Researcher: The target is mycothiol-dependent maleylpyruvate isomerase metal-binding domain-containing protein.

Target sequence: MAEVLLAAGPTAPTLCAGWEARHLAAHLVLREQSLLAAGLLFKPLAQRMETELNRRAEAASNRTAFRALINEFRRGAPRISPLSLPRMDHSANLSEFFIHTEDVRRATDRWVPRALDAKYEELLWKDLVRRAGLYYRGVDVGIILVRPDGQRHVVRNAAISVAITGRPGELMLHASGRRAEALVTFEGEPKAVALLSV

Starting minibinder: MSRVEQIIASISAMIKNMRQFRKENPDPKFRRLADKMLKKLETLRKGFKKAEADGDEEKLEELYEPWLDIASMMVEADDEEEFLDVYFSN

Modelled complex:
């Protein structure tokens, strides 16, 4: 994650509307603080972060300040190493770092999906299944997540439902709002599909 | 304050908030779910305290995952009822 941000630079675009790489780095710093304060606040992370995120991002407008912000993230990060295989099995941080890596990678004119090993994909799937109810809480149709091998998870039962098919990382990107860049397919009534395809 | 002590303080705040929510919520479903969460949080806090006292870094890393699971869902949820529903629904 940090290496992708440093290589991209502070003004690099991301898939997060209105966010450059400096905003994404500020978000990662503030996420750690929000996790430690979770018992005090039940506000969406983005709402609480908005003012402070923008302040930190504006301060990180040059490469020296941007590197300092990323180093703050490295110092405050959990003891979970992105390189440690056992840590990859058990962490919502894995999903966070996957999504935000793709936010930088897919904001370019030319990108290809990464080849993920099966163990990494399985971890993304497990975390997605656990959180899908939060990701799709604003959608009024039934949702079924389907992997290429046919494995499925029912997020919500409803009379009108949409099946969304893709690899776990692509399903994670769709669920988290990166819908145009997620390589997924839909099956269901056209009006219901339209709620999820844009 | 150490990272482990910060996590213990985080869990203590979660317990305090969840106790208040349970006290004020009339719905038997959410009172039961709150009790289940309080039991998990109390066990987790005790585990962190013991592992820190023992210097058991492997246990601390093991305990980090369930704390991260709870904390990350709390910051994303709109309220305690949504958090409890999603957390216990698989």
């Amino acid at each position: 994650m940090a290496e992708v941000l440093l290589a991209a630079g502070p003004t690099a675009p991301t898939l997060c509307a209105g966010w450059e790489a400096r905003h994404l780095a500020a978000h990662l710093v503030l996420r750690e603080q929000s996790l430690l304060a979770a018992g005090l606040l039940f506000k969406p992370l983005a709402q609480r972060m908005e003012t402070e995120l923008n302040r930190r991002a504006e301060a990180a407008s040059n490469r020296t300040a941007f590197r300092a912000l990323i180093n703050e993230f490295r110092r405050g990060a959990p003891r979970i190493s992105p390189l440690s295989l056992p840590r990859m099995d058990h962490s919502a941080n894995l999903s966070e770092f996957f999504i935000h890596t793709e936010d930088v990678r897919r904001a370019t004119d030319r990108w290809v999906p990464r080849a993920l090993d099966a163990k990494y994909e399985e971890l993304l799937w497990k975390d997605l299944v656990r959180r899908a109810g939060l990701y799709y809480r604003g959608v009024d149709v039934g949702i079924i997540l389907v992997r290429p091998d046919g494995q499925r998870h029912v997020v919500r039962n409803a009379a009108i439902s949409v099946a969304i098919t893709g690899r776990p990382g692509e399903l994670m990107l769709h669920a988290s709002g990166r819908r145009a860049e997620a390589l997924v397919t839909f099956e269901g009534e056209p009006k219901a599909v339209a709620l999820l395809s844009v | 304050m150490s990272r482990v002590e910060q996590i213990i303080a985080s869990i203590s705040a979660m317990i305090k908030n969840m106790r208040q929510f349970r006290k004020e919520n009339p719905d038997p479903k959410f009172r039961r779910l709150a009790d289940k969460m309080l039991k998990k949080l109390e066990t987790l806090r005790k585990g962190f305290k013991k592992a820190e006292a023992d210097g058991d870094e492997e246990k601390l890393e093991e305990l980090y995952e369930p704390w991260l699971d709870i904390a990350s869902m709390m910051v994303e949820a709109d309220d305690e009822e949504e958090f409890l529903d999603v957390y216990f629904s698989n």

Modeller: Every structure and outcome here comes from computation, not measurement.

Researcher: What do the binder edits R3H, Y64L, E65Q and M74S do in round one?

Modeller: They give a large predicted loss. No reliable pose emerges, so blame is hard to place. Among other contacts, the original binder's Arg3 pairs with target Glu32, and its Tyr64 hydrogen-bonds to target Asn93, which leucine cannot do.

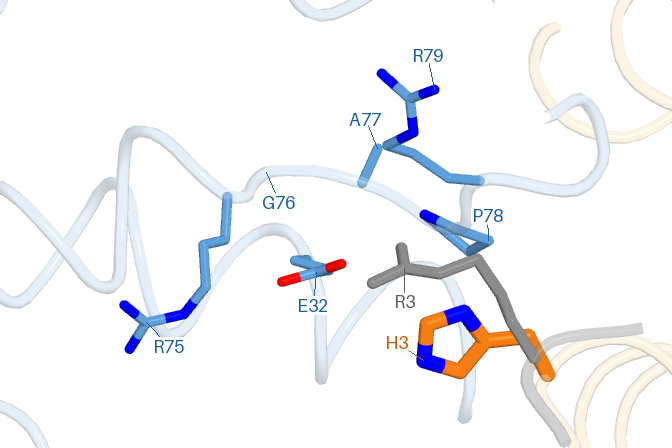
R3H near target Glu32 and Pro78, with the old side chain gray, the new orange and target residues blue. Only one of the repeated predictions is pictured each time, with dashes for its possible hydrogen bonds; the text goes by what most predictions agree on, which may be fewer bonds.

Researcher: Round two tries E61W, E62Y, M73P and Y87K on the starting template.

Modeller: Predicted affinity decreases sharply, leaving the binder's placement uncertain. Proline may disrupt helix 3 where Met73 rests against target Arg130 and Arg131, and tryptophan cannot keep Glu61's salt bridge to target Arg87.

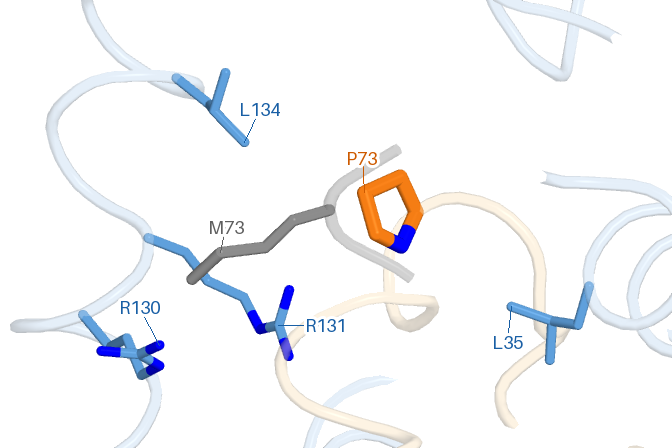
M73P, laid onto the template's pose, near target Arg130 and Arg131.

Researcher: What about M14Y, D69E, S72Q and M73E?

Modeller: This is a far poorer predicted binder, without a dependable pose. Three edits alter helix 3 residues touching target Arg131. Longer side chains at binder positions 69 and 72 might fit badly, but none is tested alone.

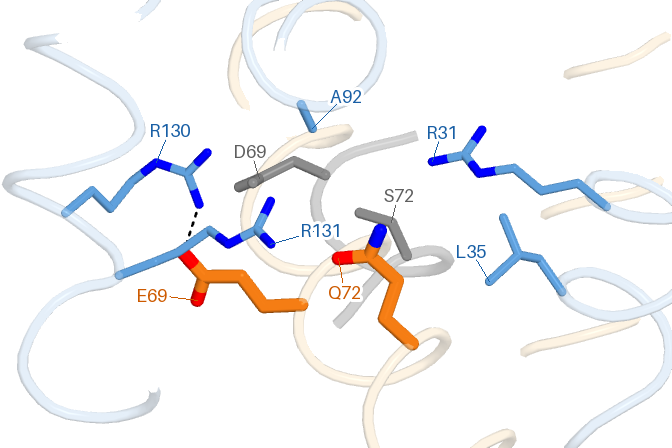
S72Q and D69E near target Arg130 and Arg131.

Researcher: And D69L with A71Q?

Modeller: Predicted binding is about unchanged, so the template stays. Binder Leu69 still lies against target Arg130 but gives up salt bridges to it and Arg131. Binder Gln71 adds a hydrogen bond to the target's Leu35 backbone, perhaps compensating.

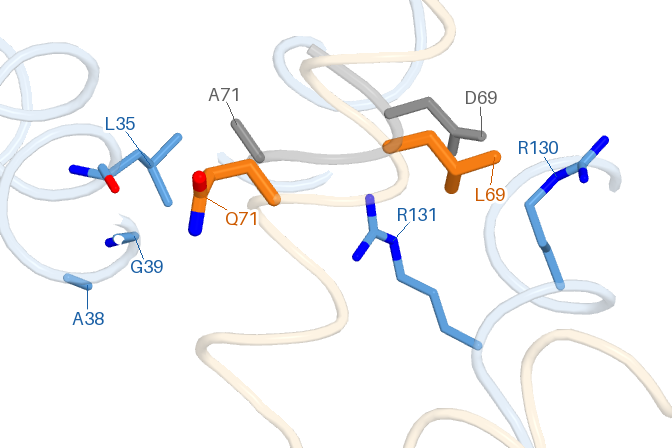
D69L and A71Q near target Leu35, Arg130 and Arg131.

Researcher: Round five brings R3T, E65D, A71G and M73L.

Modeller: The modelled interface deteriorates greatly. Binder Thr3 touches target Ile80 but loses the arginine's salt bridge to target Glu32. Binder Gly71 only grazes target Leu35, and glycine may also loosen the helix.

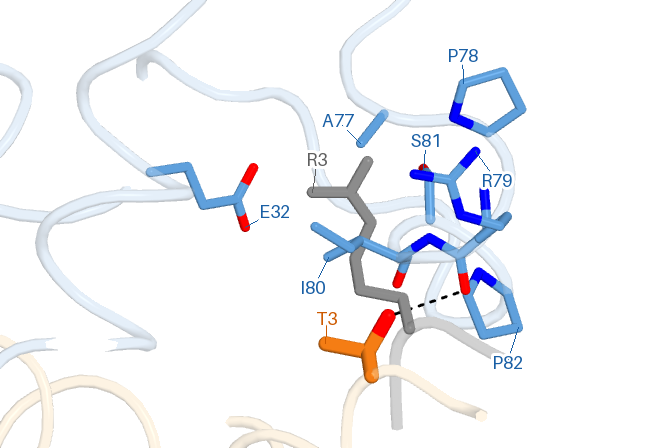
R3T near target Glu32, Pro78 and Ile80.

Researcher: How do R3Y and E76M fare?

Modeller: Predicted affinity increases, and both edits enter the template. In helix 1, Tyr3 replaces the salt bridge to target Glu32 with a hydrogen bond and packs against target Leu83. In helix 3, Glu76 hardly reaches the target, whereas Met76 nestles against target Arg131, Leu134 and Tyr135. A flexible, nonpolar side chain plausibly suits that patch, though either edit could drive the gain.

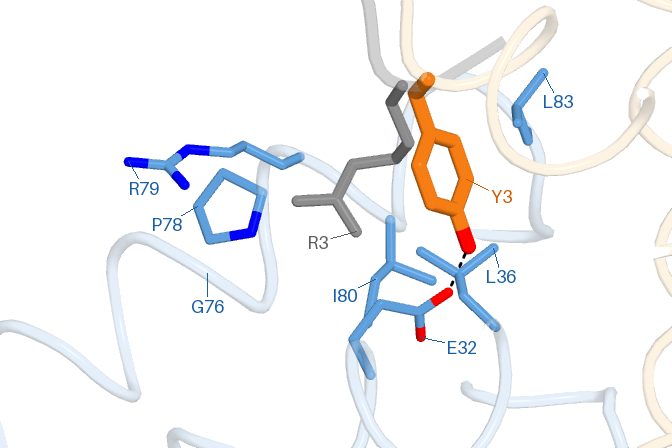
R3Y near target Glu32, Pro78 and Leu83.

Researcher: Next come Q6L, S10T, E57Y and V75A.

Modeller: The set is predicted to weaken binding. Binder Thr10 loses serine's hydrogen bond to the target's Leu36 backbone, while binder Leu6 only brushes Leu36. Shrinking binder Val75 also forfeits packing against target Ala38.

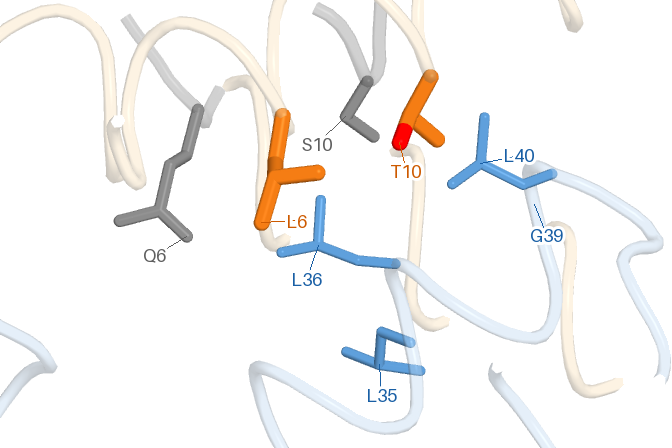
S10T and Q6L near target Leu36, Gly39 and Leu40.

Researcher: What happens with E65F and L68F?

Modeller: The result is a predicted loss. Binder Phe68 reaches more of the target than leucine, adding Arg31 and Leu35, but binder Phe65 loses glutamate's hydrogen bond to target His90. That polar contact may matter more than the extra packing.

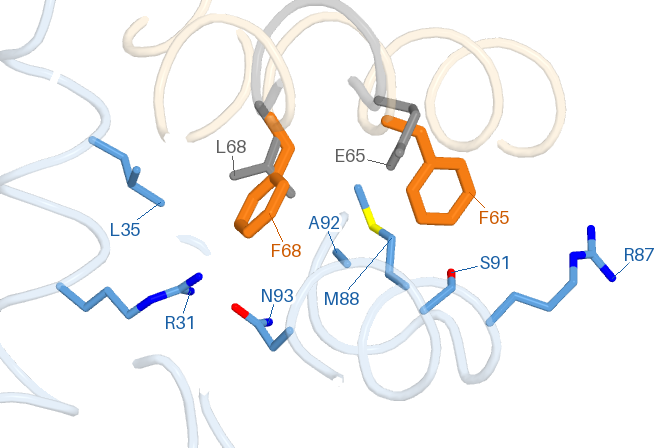
L68F and E65F near target Arg31, Leu35 and Ala92.

Researcher: And Q6W with S10V?

Modeller: Predicted affinity falls steeply. Both new residues still touch target Leu36, but valine has no hydroxyl to bond with its backbone. Binder Trp67 and Leu68 lose contact with target Leu35 and Asn93 respectively, suggesting that the added bulk shifts the binder.

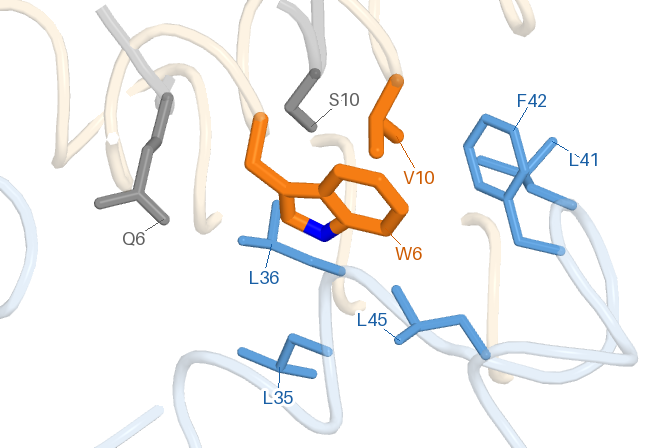
S10V and Q6W near target Leu36, Phe42 and Leu45.

Researcher: Round ten combines E61D, V75L, E80A and E82Q.

Modeller: The modelled interface improves, and all four join the template. Binder Asp61 forms a salt bridge with target Arg87, which Glu61 lacks in the preceding template. Binder Leu75 spans target Ser34, Leu35 and Ala38, where valine reaches only Ala38. Binder Gln82 keeps its packing but loses a salt bridge to target Arg137, and Ala80 makes no lasting contact. The first two edits look likeliest to help, though neither is isolated.

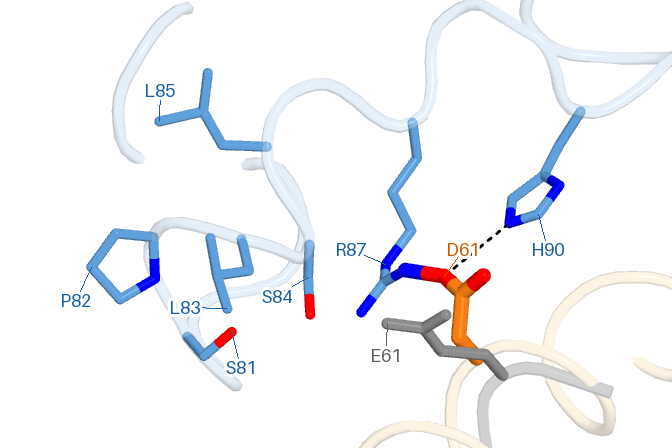
E61D near target Leu83 and Arg87.

Researcher: What do S10R, M73F, M74F and Y87Q do?

Modeller: They are predicted to weaken binding severely, and no trustworthy pose remains. Arginine may crowd the spot where binder Ser10 meets target Leu36. Binder Met73 and Tyr87, both resting on target Arg130, change too, so the cause is unclear.

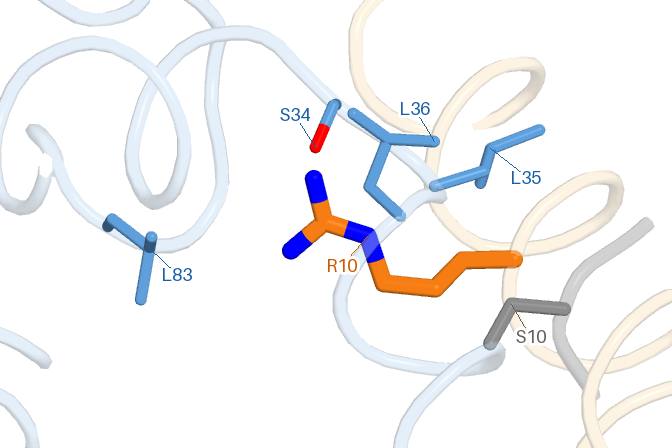
S10R near target Leu35 and Leu36.

Researcher: How about M18F and D79N?

Modeller: The prediction hardly moves, and neither edit is kept. These binder positions, in helix 1 and a loop, make no consistent target contact before or after, which probably explains it.

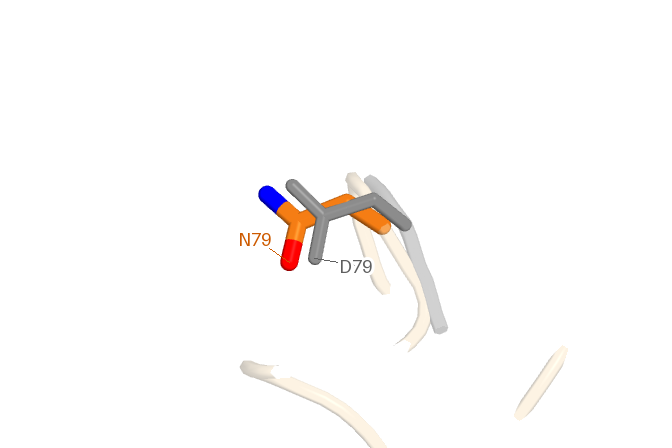
D79N, with no target residue close enough to be drawn.

Researcher: Then A13E and S72R?

Modeller: That pair makes a much poorer predicted binder. Binder Ser72 hydrogen-bonds to target Arg131. Arginine instead pairs with target Asp127 but brings positive charge near target Arg31 and Arg131, so repulsion or crowding may contribute. Binder Glu13 also places a charge against nonpolar target Leu40.

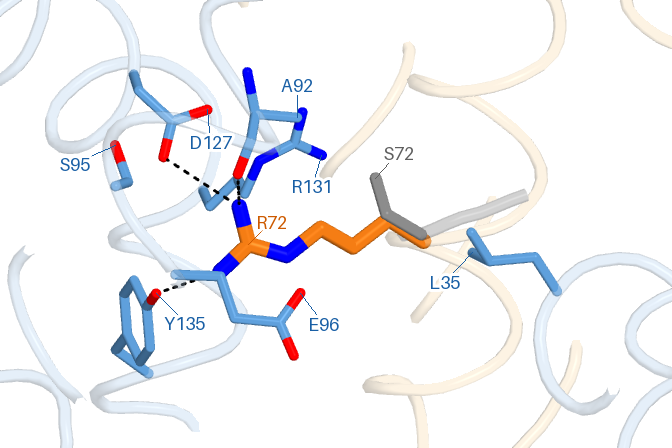
S72R near target Asp127 and Arg131.

Researcher: Round fourteen has Y3W, Q6V, Y64Q and N90E.

Modeller: A large predicted loss follows. Binder Trp3 drops the hydrogen bond to target Glu32 and touches target Arg79 and Ile80 instead. Binder Gln64 bonds to the target's Ile80 backbone, abandoning tyrosine's contacts with target Arg87, His90 and Asn93. Either rearrangement could be costly.

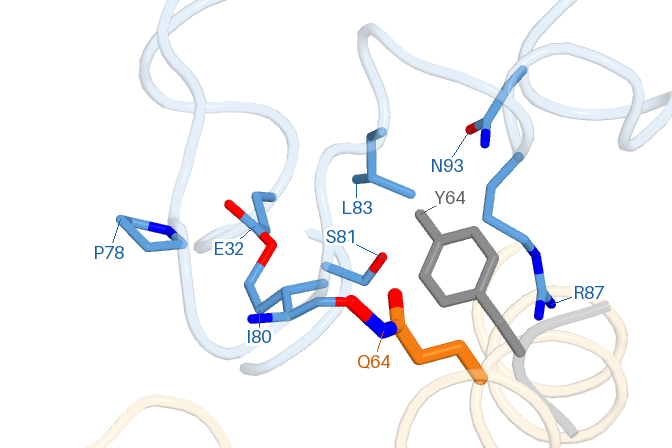
Y64Q near target Ile80, Arg87 and Asn93.

Researcher: And Y64R with S72E?

Modeller: The modelled interface deteriorates markedly. Binder Arg64 touches only target Ile80, losing the same tyrosine contacts. Binder Glu72 pairs with target Arg31 but sits near negatively charged target Glu96. Both charges at position 72 accompany losses, so size may matter, although other edits confound each case.

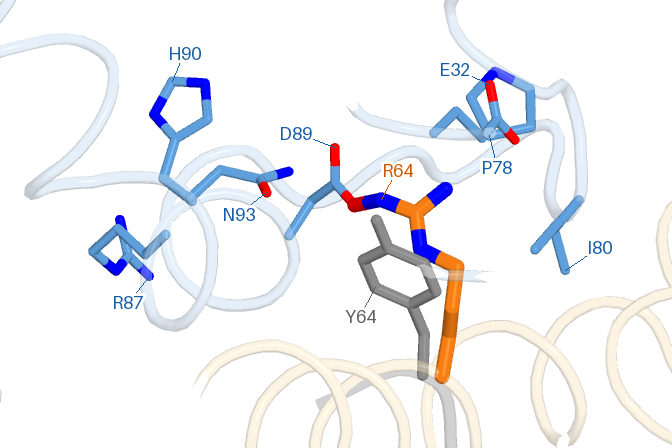
Y64R near target Ile80, His90 and Asn93.

Researcher: Which design is best overall?

Modeller: The round ten template is a far better predicted binder than the start, with a confidently modelled interface. It carries R3Y, E61D, V75L, E76M, E80A and E82Q.

Final sequence: MSYVEQIIASISAMIKNMRQFRKENPDPKFRRLADKMLKKLETLRKGFKKAEADGDEEKLDELYEPWLDIASMMLMADDAEQFLDVYFSN

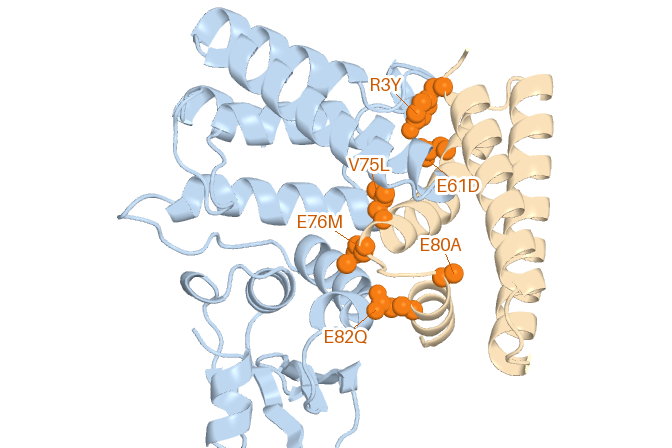
The final complex, with the target pale blue, the binder pale orange and changed side chains as orange spheres.

Researcher: What does this target want from a binder?

Modeller: The predictions favor nonpolar packing from helix 3, flanked by well-placed polar contacts. Binder Trp67, Leu68 and Leu75 cover target Leu35, while binder Met73 and Met76 meet target Leu134. Binder Tyr3 and Tyr64 combine ring packing with hydrogen bonds to target Glu32 and Asn93. Acidic side chains appear to suit binder positions 61 and 65, facing target Arg87 and His90, whereas Asp69's salt bridges seem dispensable alongside A71Q. Small serines at binder positions 10 and 72 bond to the target's Leu36 backbone and Arg131.

The predictions argue against enlarging those serines, replacing binder Tyr64 or Met73, or putting proline or glycine in helix 3. Since edits always come in groups, each single-position preference remains an inference.